Redesigning a minibinder for a Sphingobacterium DUF5675 protein

The target was a DUF5675 family protein from an unclassified Sphingobacterium, possibly a single domain of it: MIITIKREKRSEHATLSKVYVDGKYFCLALEDSVRDEKIPGSTAIPAGQYNVQLRKAGGMHARYSRLYPGLHRGMAQMMQVPNFEYVYIHIGNYFSDTAGCVLVGDYWKMKDGDYAVYGSTRTYLQLYVLMCKAWDNGEKVTVEIVSGPTFEEQCLS

The starting design was a helical minibinder of 65 residues: MKEEIRRLREGAERGEDEPVYEEADRLIVRALVKGEDELVDWPALWRELQALDARVLAKIQRAQQ

Co-folded model of the target and the binder:
Amino acid sequence: MIITIKREKRSEHATLSKVYVDGKYFCLALEDSVRDEKIPGSTAIPAGQYNVQLRKAGGMHARYSRLYPGLHRGMAQMMQVPNFEYVYIHIGNYFSDTAGCVLVGDYWKMKDGDYAVYGSTRTYLQLYVLMCKAWDNGEKVTVEIVSGPTFEEQCLS
Amino acid sequence: MKEEIRRLREGAERGEDEPVYEEADRLIVRALVKGEDELVDWPALWRELQALDARVLAKIQRAQQ
Repeated sequence: MIITIKREKRSEHATLSKVYVDGKYFCLALEDSVRDEKIPGSTAIPAGQYNVQLRKAGGMHARYSRLYPGLHRGMAQMMQVPNFEYVYIHIGNYFSDTAGCVLVGDYWKMKDGDYAVYGSTRTYLQLYVLMCKAWDNGEKVTVEIVSGPTFEEQCLS
Repeated sequence: MKEEIRRLREGAERGEDEPVYEEADRLIVRALVKGEDELVDWPALWRELQALDARVLAKIQRAQQ
């Protein structure tokens, strides 16, 4: 299973992407801003390819286990991200909900000058089910992060 | 949290589907992401979210058909 995150739009603190599952459009993603220099807590992870594995530890794992006990197996962690630790695909609406993680949603709106995503809970649970089906079939799950055609030309300050 | 869940239920009873859906999503973000689980009555939150999710999803599904 290949999840492609195609970065399309940028605002001061946020990056809005289209998400494709095995080449078919699935949803939107939100990340922190793409930067030449990492600002801790407010920078998107590098573009590239990352294996996704389950992490069965940490505070988010405990909270997801309590809220979704029949579904949650572990946090969907993107592995071997340079200079980042514990990068997840997880539920959230706004750049302040993450420090480099990938948030997913059904639709976007502008909030205080930055992109935000909505319907994150339903979208995340739908994507999580697909990842679980892939792992149950013995397939790997990979995330590929790429820039859309004009994304790099949208230089913000 | 108890007051916010009550307001969501009232909004849903008035048929305010989109605002209710967005606010329910935000409450879940607070519970899962912000680490506010110490301030949360998990049994009460769980009961209210399950009831609200089912009603909101049913309305969304009907609108999509």

The target's site combined a helix carrying Arg63, Tyr64, Arg66 and Leu67, a loop from His90 to Tyr94 with Asp97 nearby, and a stretch from Tyr118 to Arg122 beside Tyr107 and Lys109. The binder's second helix lay across it, with further contacts from its third and fourth helices.

All structures and binding outcomes here were computed, and none was measured. Each candidate was compared with the template, the best design up to that point. Residues belong to the binder unless assigned to the target.

The first candidate changed Glu18 to Ala and Leu32 to Tyr, and was expected to hurt binding. Glu18 had formed a salt bridge with target Lys109, while Leu32 lay against target Arg63, Tyr64 and Leu67. Alanine removes the charge and tyrosine adds a bulky ring. Either could have mattered, but the complex could not be modelled reliably.

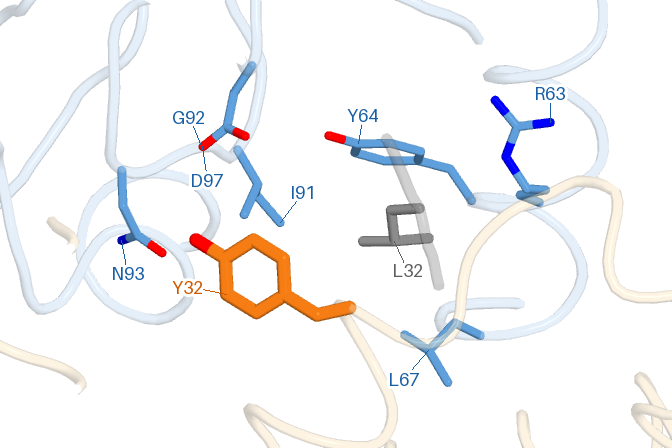
Leu32 to Tyr, overlaid on the template's pose near target Arg63, Tyr64 and Leu67, with the old side chain gray, the new one orange and the target's residues blue. Here and below, any dashes link polar atoms that lie close in one sampled model; the text goes by what most predictions agree on, which may be fewer bonds.

Asp25 to Asn with Leu32 to Arg was also expected to hurt. Asp25 had hydrogen-bonded to target Asn93, Thr121 and the backbone from Gly119 to Thr121, an arrangement that probably suits a carboxylate better than a neutral amide. Arginine would also put a positive charge in a largely hydrophobic spot. No dependable pose emerged to test either idea.

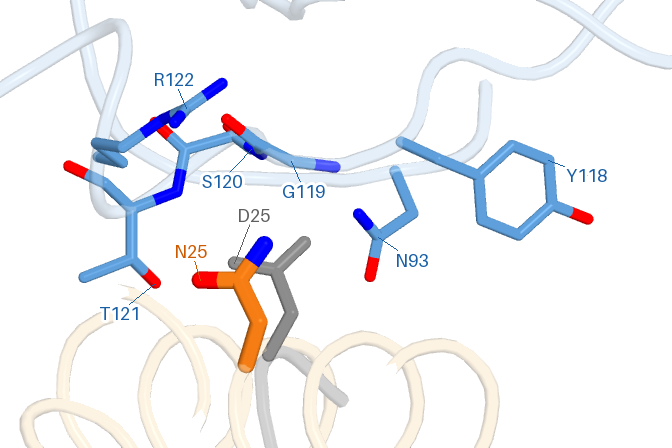
Asp25 to Asn, overlaid on the template's pose near target Asn93 and Gly119 to Thr121.

Next came Ile28 to Asn and Trp46 to Ser, a pair expected to hurt. Ile28 had rested on target Thr121, and Trp46 on target Leu67. Both replacements traded hydrophobic surface for polar groups, which may have weakened the interface or the binder's own core. The binder's placement was left uncertain.

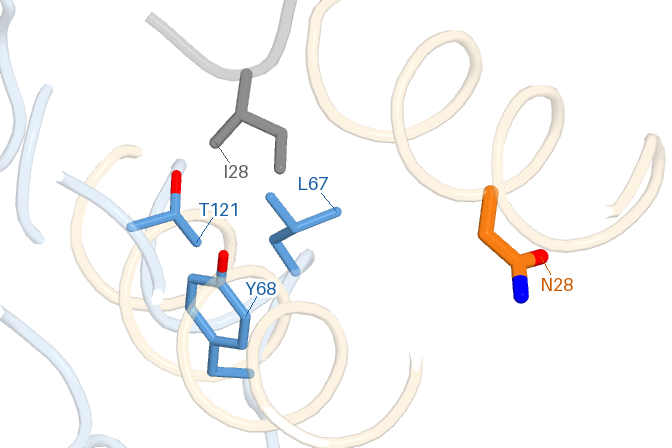
Ile28 to Asn, overlaid on the template's pose near target Leu67, Tyr68 and Thr121.

Changing Asp25 to Glu and Val29 to Ala was expected to help. The longer glutamate kept the aspartate's hydrogen bonds and also leaned on target Thr121. Val29 had pressed against target Ile91, Gly92 and Asp97, whereas alanine only grazed that loop. Leu32 gained target Ile91 and Trp46 moved from target Leu67 to Tyr68, although Lys34 lost its salt bridge to target Asp97. Together, the longer and shorter side chains may have let the helix settle better. This became the template.

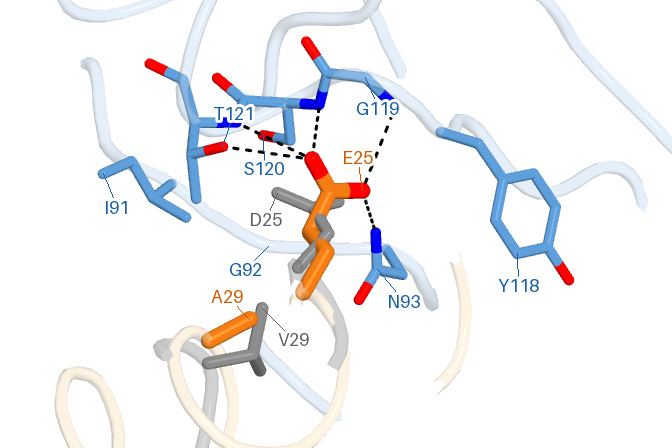
Asp25 to Glu and Val29 to Ala, with target Ile91 to Asn93 and Tyr118 to Thr121.

Glu22 to Phe, Glu25 to Phe, Leu49 to Met and Val56 to Glu were together expected to hurt badly. Phenylalanine can reproduce neither Glu22's salt bridge to target Lys109 nor Glu25's hydrogen bonds, which seems the likeliest problem. Leu49 had touched target Thr121, and Val56 had skimmed target Tyr107. No trustworthy complex was obtained.

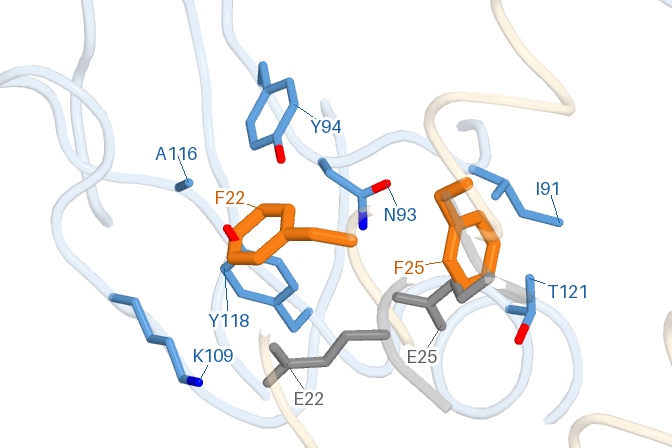
Glu22 and Glu25 to Phe, overlaid on the template's pose near target Asn93, Lys109, Tyr118 and Thr121.

A candidate with Ala29 to Thr and Gln61 to Glu was expected to hurt. Yet threonine met target Gly92 and Asp97 and hydrogen-bonded to target Asn93, while Glu61 formed a new salt bridge with target Arg122. The only loss was Leu57's contact with target Asp106, so the contacts did not explain the result.

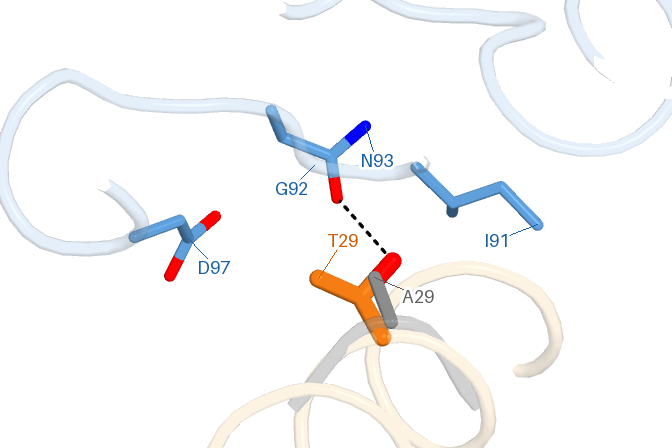
Ala29 to Thr, with target Ile91, Gly92, Asn93 and Asp97.

Lys2 to Ser, Asp41 to Asn, Trp42 to Asp and Ala63 to Arg were expected to help as a group. Binder positions 2 and 63 stayed clear of the target, Asn41 brushed target Arg66, and position 42 gave up its contact with target Leu67. Elsewhere, Tyr21 gained a hydrogen bond to the backbone of target Gly119, Leu32 reached target Tyr68, and Val40 met target Arg63. Glu18 lost its salt bridge and Glu22 its hydrogen bond to target Tyr107. Any benefit was probably indirect, and all four replacements entered the template.

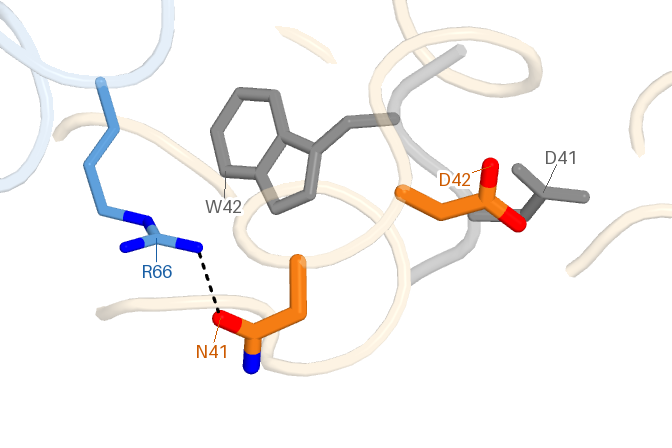
Trp42 to Asp and Asp41 to Asn near target Arg66, with the old binder overlaid on the new pose.

The next candidate, Gly11 to Ala, Arg55 to Ala and Gln61 to Glu, was expected to help and became the template. Gln61 had by now been hydrogen-bonding to target Arg122, and glutamate turned that into a salt bridge. Neither alanine contacted the target, although alanine suits a helix better than glycine does. Since Glu61 had also appeared in a poorer candidate, the salt bridge alone could not be credited.

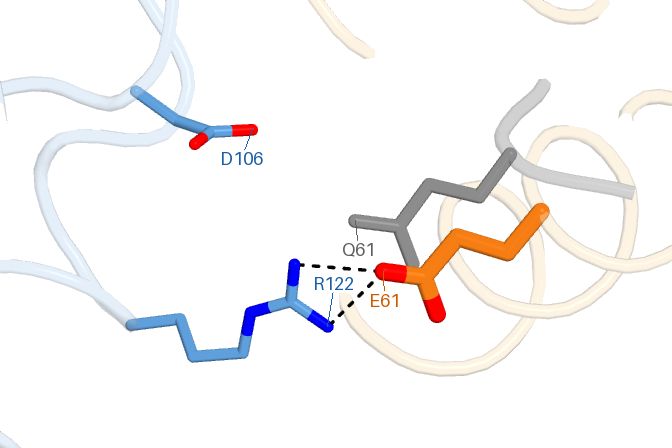
Gln61 to Glu, with target Asp106 and Arg122.

A large penalty was expected from Ile28 to Val, Leu32 to Gly and Gln50 to Arg. Leu32 had nestled among target Tyr64, Leu67, Tyr68 and Ile91, while the other two residues made only glancing contacts. Glycine would empty that pocket and could loosen the helix, a plausible reason why the pose became unreliable.

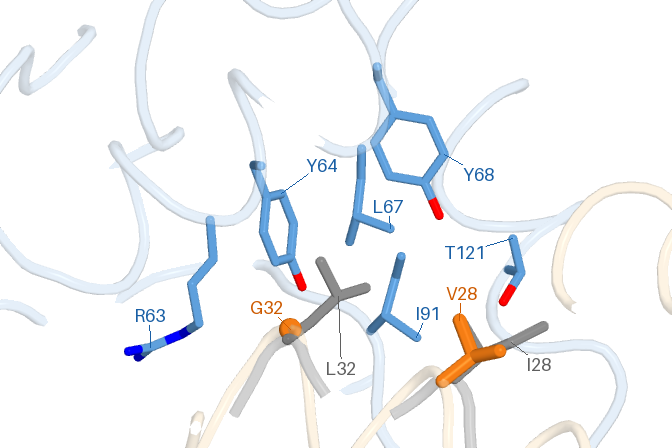
Leu32 to Gly and Ile28 to Val, with target Tyr64, Leu67, Tyr68, Ile91 and Thr121.

Glu22 to Gln, Leu32 to Ala, Leu39 to Thr and Glu61 to Ser were expected to hurt severely. Ala32 kept the backbone hydrogen bond to target Arg63 but reached only Tyr64 in the target's pocket. The salt bridges to target Lys109 and Arg122 disappeared, as did Leu39's faint touch on target Leu67. A new hydrogen bond from Asn41 to target Arg66 apparently could not compensate.

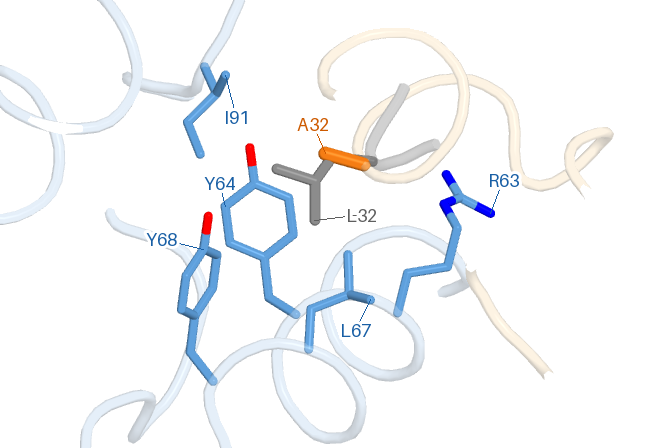
Leu32 to Ala, with target Arg63, Tyr64, Leu67, Tyr68 and Ile91.

With Leu32 to Lys, Asn41 to Tyr and Glu61 to Trp, the changes were again expected to hurt greatly. Lysine would bring a charge into the hydrophobic pocket, and tryptophan could not form a salt bridge with target Arg122. Asn41 had had little contact to lose. These readings were tentative, because the binder found no convincing position.

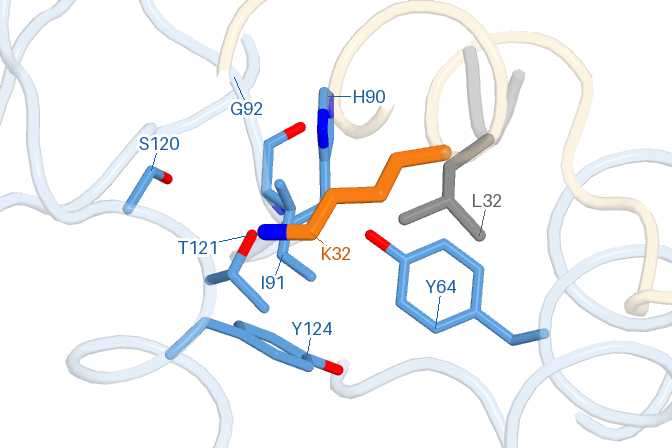
Leu32 to Lys, overlaid on the template's pose near target Tyr64, His90, Ile91 and Thr121.

Combining Ala29 to Ser, Lys34 to Leu and Leu57 to Asn was expected to hurt considerably. Ser29 hydrogen-bonded to target Asn93, Asn57 did so to target Thr121 and the Arg122 backbone, and Leu34 only grazed target Arg63. However, the binder shifted, taking Tyr21 off target Tyr107 and Gly119, and Leu32 off target Tyr68. The lost packing may have outweighed the new polar contacts.

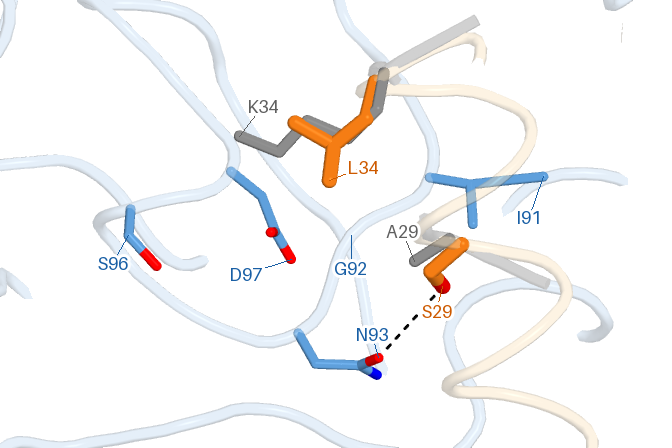
Ala29 to Ser and Lys34 to Leu, with target Asn93, Ser96 and Asp97.

Glu22 to Gln, Ala29 to Ile and Leu32 to Phe came next and were expected to hurt a great deal. Phe32 reached the same target residues as leucine, Ile29 pressed on target Ile91 to Asn93, and Arg26 gained a salt bridge to target Asp97. But Gln22 lost target Lys109, and Glu25 swapped a hydrogen bond to target Thr121 for one to Asn93. The missing charge or the added bulk could have been responsible.

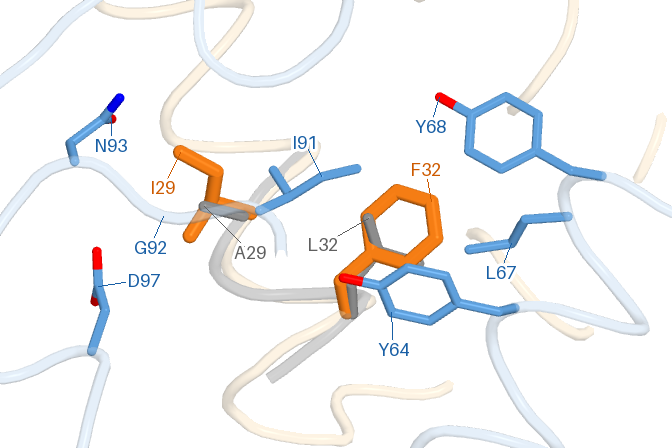
Leu32 to Phe and Ala29 to Ile, with target Tyr64, Leu67, Tyr68 and Ile91 to Asn93.

Leu32 to Trp, Lys34 to Gln and Gly35 to Tyr were likewise expected to hurt heavily, and yielded no credible pose. Lys34 and Gly35 had both skirted target Arg63. Tryptophan may have been too large for leucine's pocket, and removing the glycine may have strained the loop after the second helix.

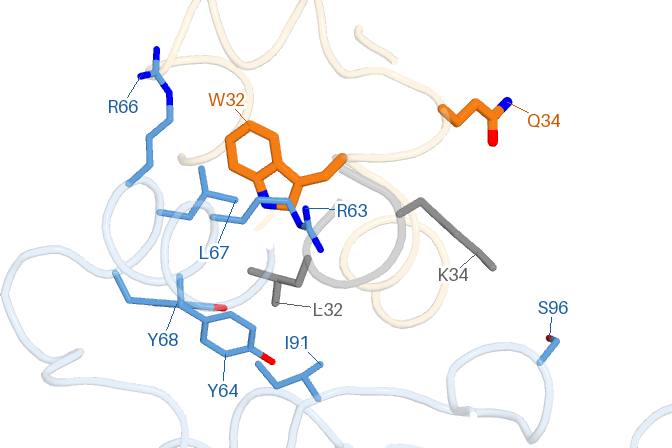
Leu32 to Trp and Lys34 to Gln, overlaid on the template's pose near target Arg63, Tyr64, Ile91 and Ser96.

For Leu32 to Ile, Gln50 to Arg and Glu61 to Leu, the expectation was that they would hurt sharply. Isoleucine is leucine's size but branches nearer the backbone, and it kept target Tyr64 and Ile91 while losing Leu67 and Tyr68. Arg50 picked up target Tyr68, but Leu61 gave up the salt bridge to target Arg122. The pocket seemed sensitive to shape as well as size.

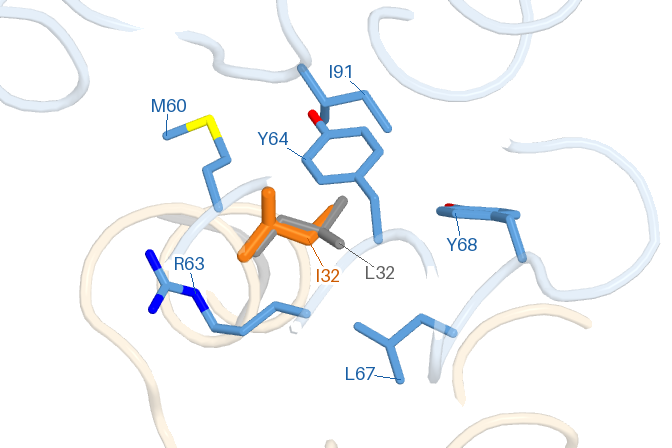
Leu32 to Ile, with target Tyr64, Leu67, Tyr68 and Ile91.

Leu32 to Phe, this time with Asp53 to Ser and Leu57 to Val, was expected to hurt substantially. Phenylalanine again retained leucine's partners. Ser53 lost a light contact with target Thr121, and the shorter Val57 scarcely reached target Arg122. These modest losses did not fully explain so large a decline.

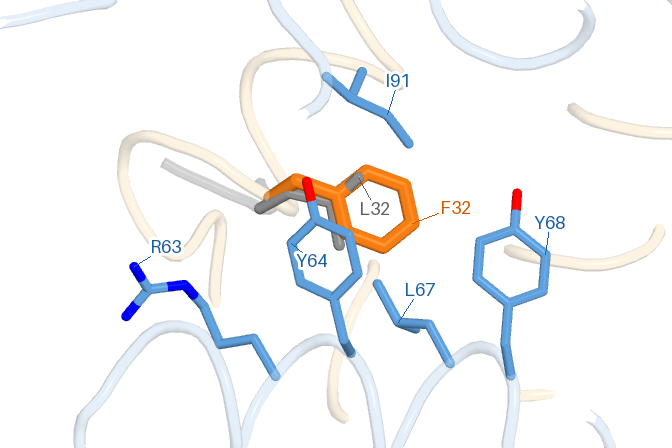
Leu32 to Phe, with target Arg63, Tyr64, Leu67, Tyr68 and Ile91.

The set of Glu25 to Trp, Ala29 to Lys, Ala31 to Val and Asp53 to Asn was expected to hurt badly. Tryptophan could not accept the hydrogen bonds that Glu25 took from the target backbone, and lysine might crowd the target loop around Gly92. Ala31 and Asp53 had only brushed target Arg63 and Thr121, respectively. The resulting model was too uncertain to interpret.

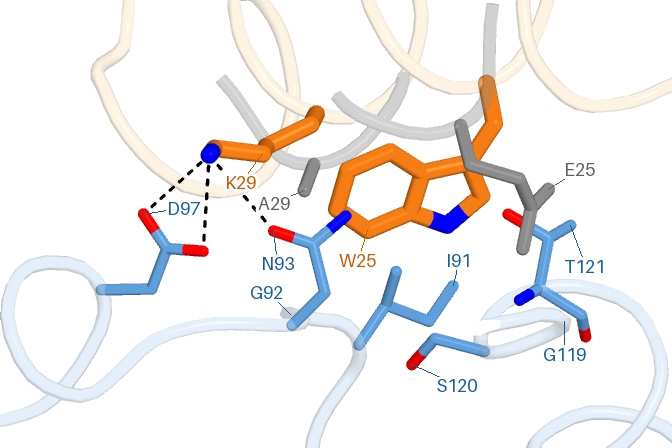
Glu25 to Trp and Ala29 to Lys, overlaid on the template's pose near target Gly92, Asn93 and Gly119 to Thr121.

Glu23 to Arg, Ala29 to Thr and Lys34 to His were expected to help. His34 hydrogen-bonded to target Asp97, where lysine had only skimmed target Arg63 and Ser96. Thr29 kept alanine's light contacts, and Arg23 made no lasting ones. Glu22 regained its hydrogen bond to target Tyr107 and Glu25 its bond to target Asn93, although Tyr21 left target Tyr107. The richer polar network may explain the gain, but no single replacement was isolated. All three were kept.

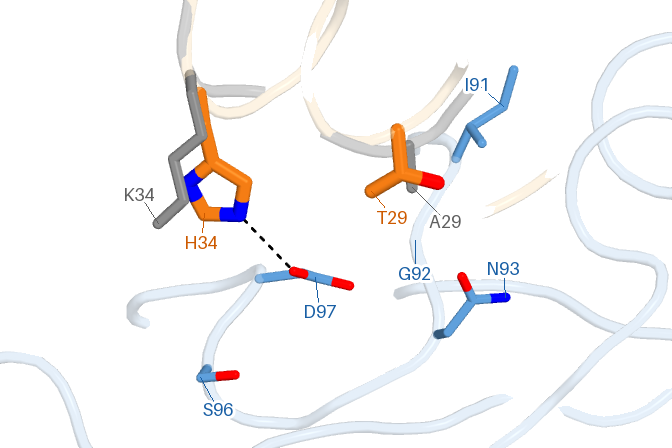
Ala29 to Thr and Lys34 to His, with target Ile91 to Asn93, Ser96 and Asp97.

That candidate was the best overall, with a confidently modelled interface and far better predicted binding than the start: MSEEIRRLREAAERGEDEPVYERAERLITRALVHGEDELVNDPALWRELQALDAAVLAKIERRQQ

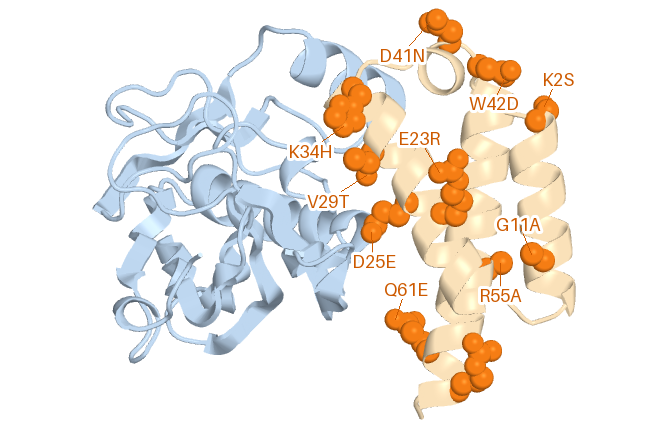
The final complex, with the target pale blue, the binder pale orange and side chains that differ from the start shown as orange spheres.

For this target, the predictions favor two anchors on the binder's second helix. One is a carboxylate at position 25, glutamate in the best design, facing target Asn93 and the backbone from Gly119 to Thr121. The other is leucine at 32, fitted among target Tyr64, Leu67, Tyr68 and Ile91. Every candidate that replaced this leucine fared worse, although each carried other replacements too.

Around those anchors, the models favor acids at 22 and 61 for target Lys109 and Arg122, and Arg26 and His34 as partners for target Asp97. Tyr21, Val33, Val40, Trp46 and Leu57 supply the surrounding packing. Position 29 appears to suit a small side chain such as alanine or threonine, depending on the rest of the design.

The predictions argue against a neutral or aromatic residue at 22 or 25, a change of size, shape or charge at 32, and new hydrogen bonds that come at the cost of hydrophobic packing.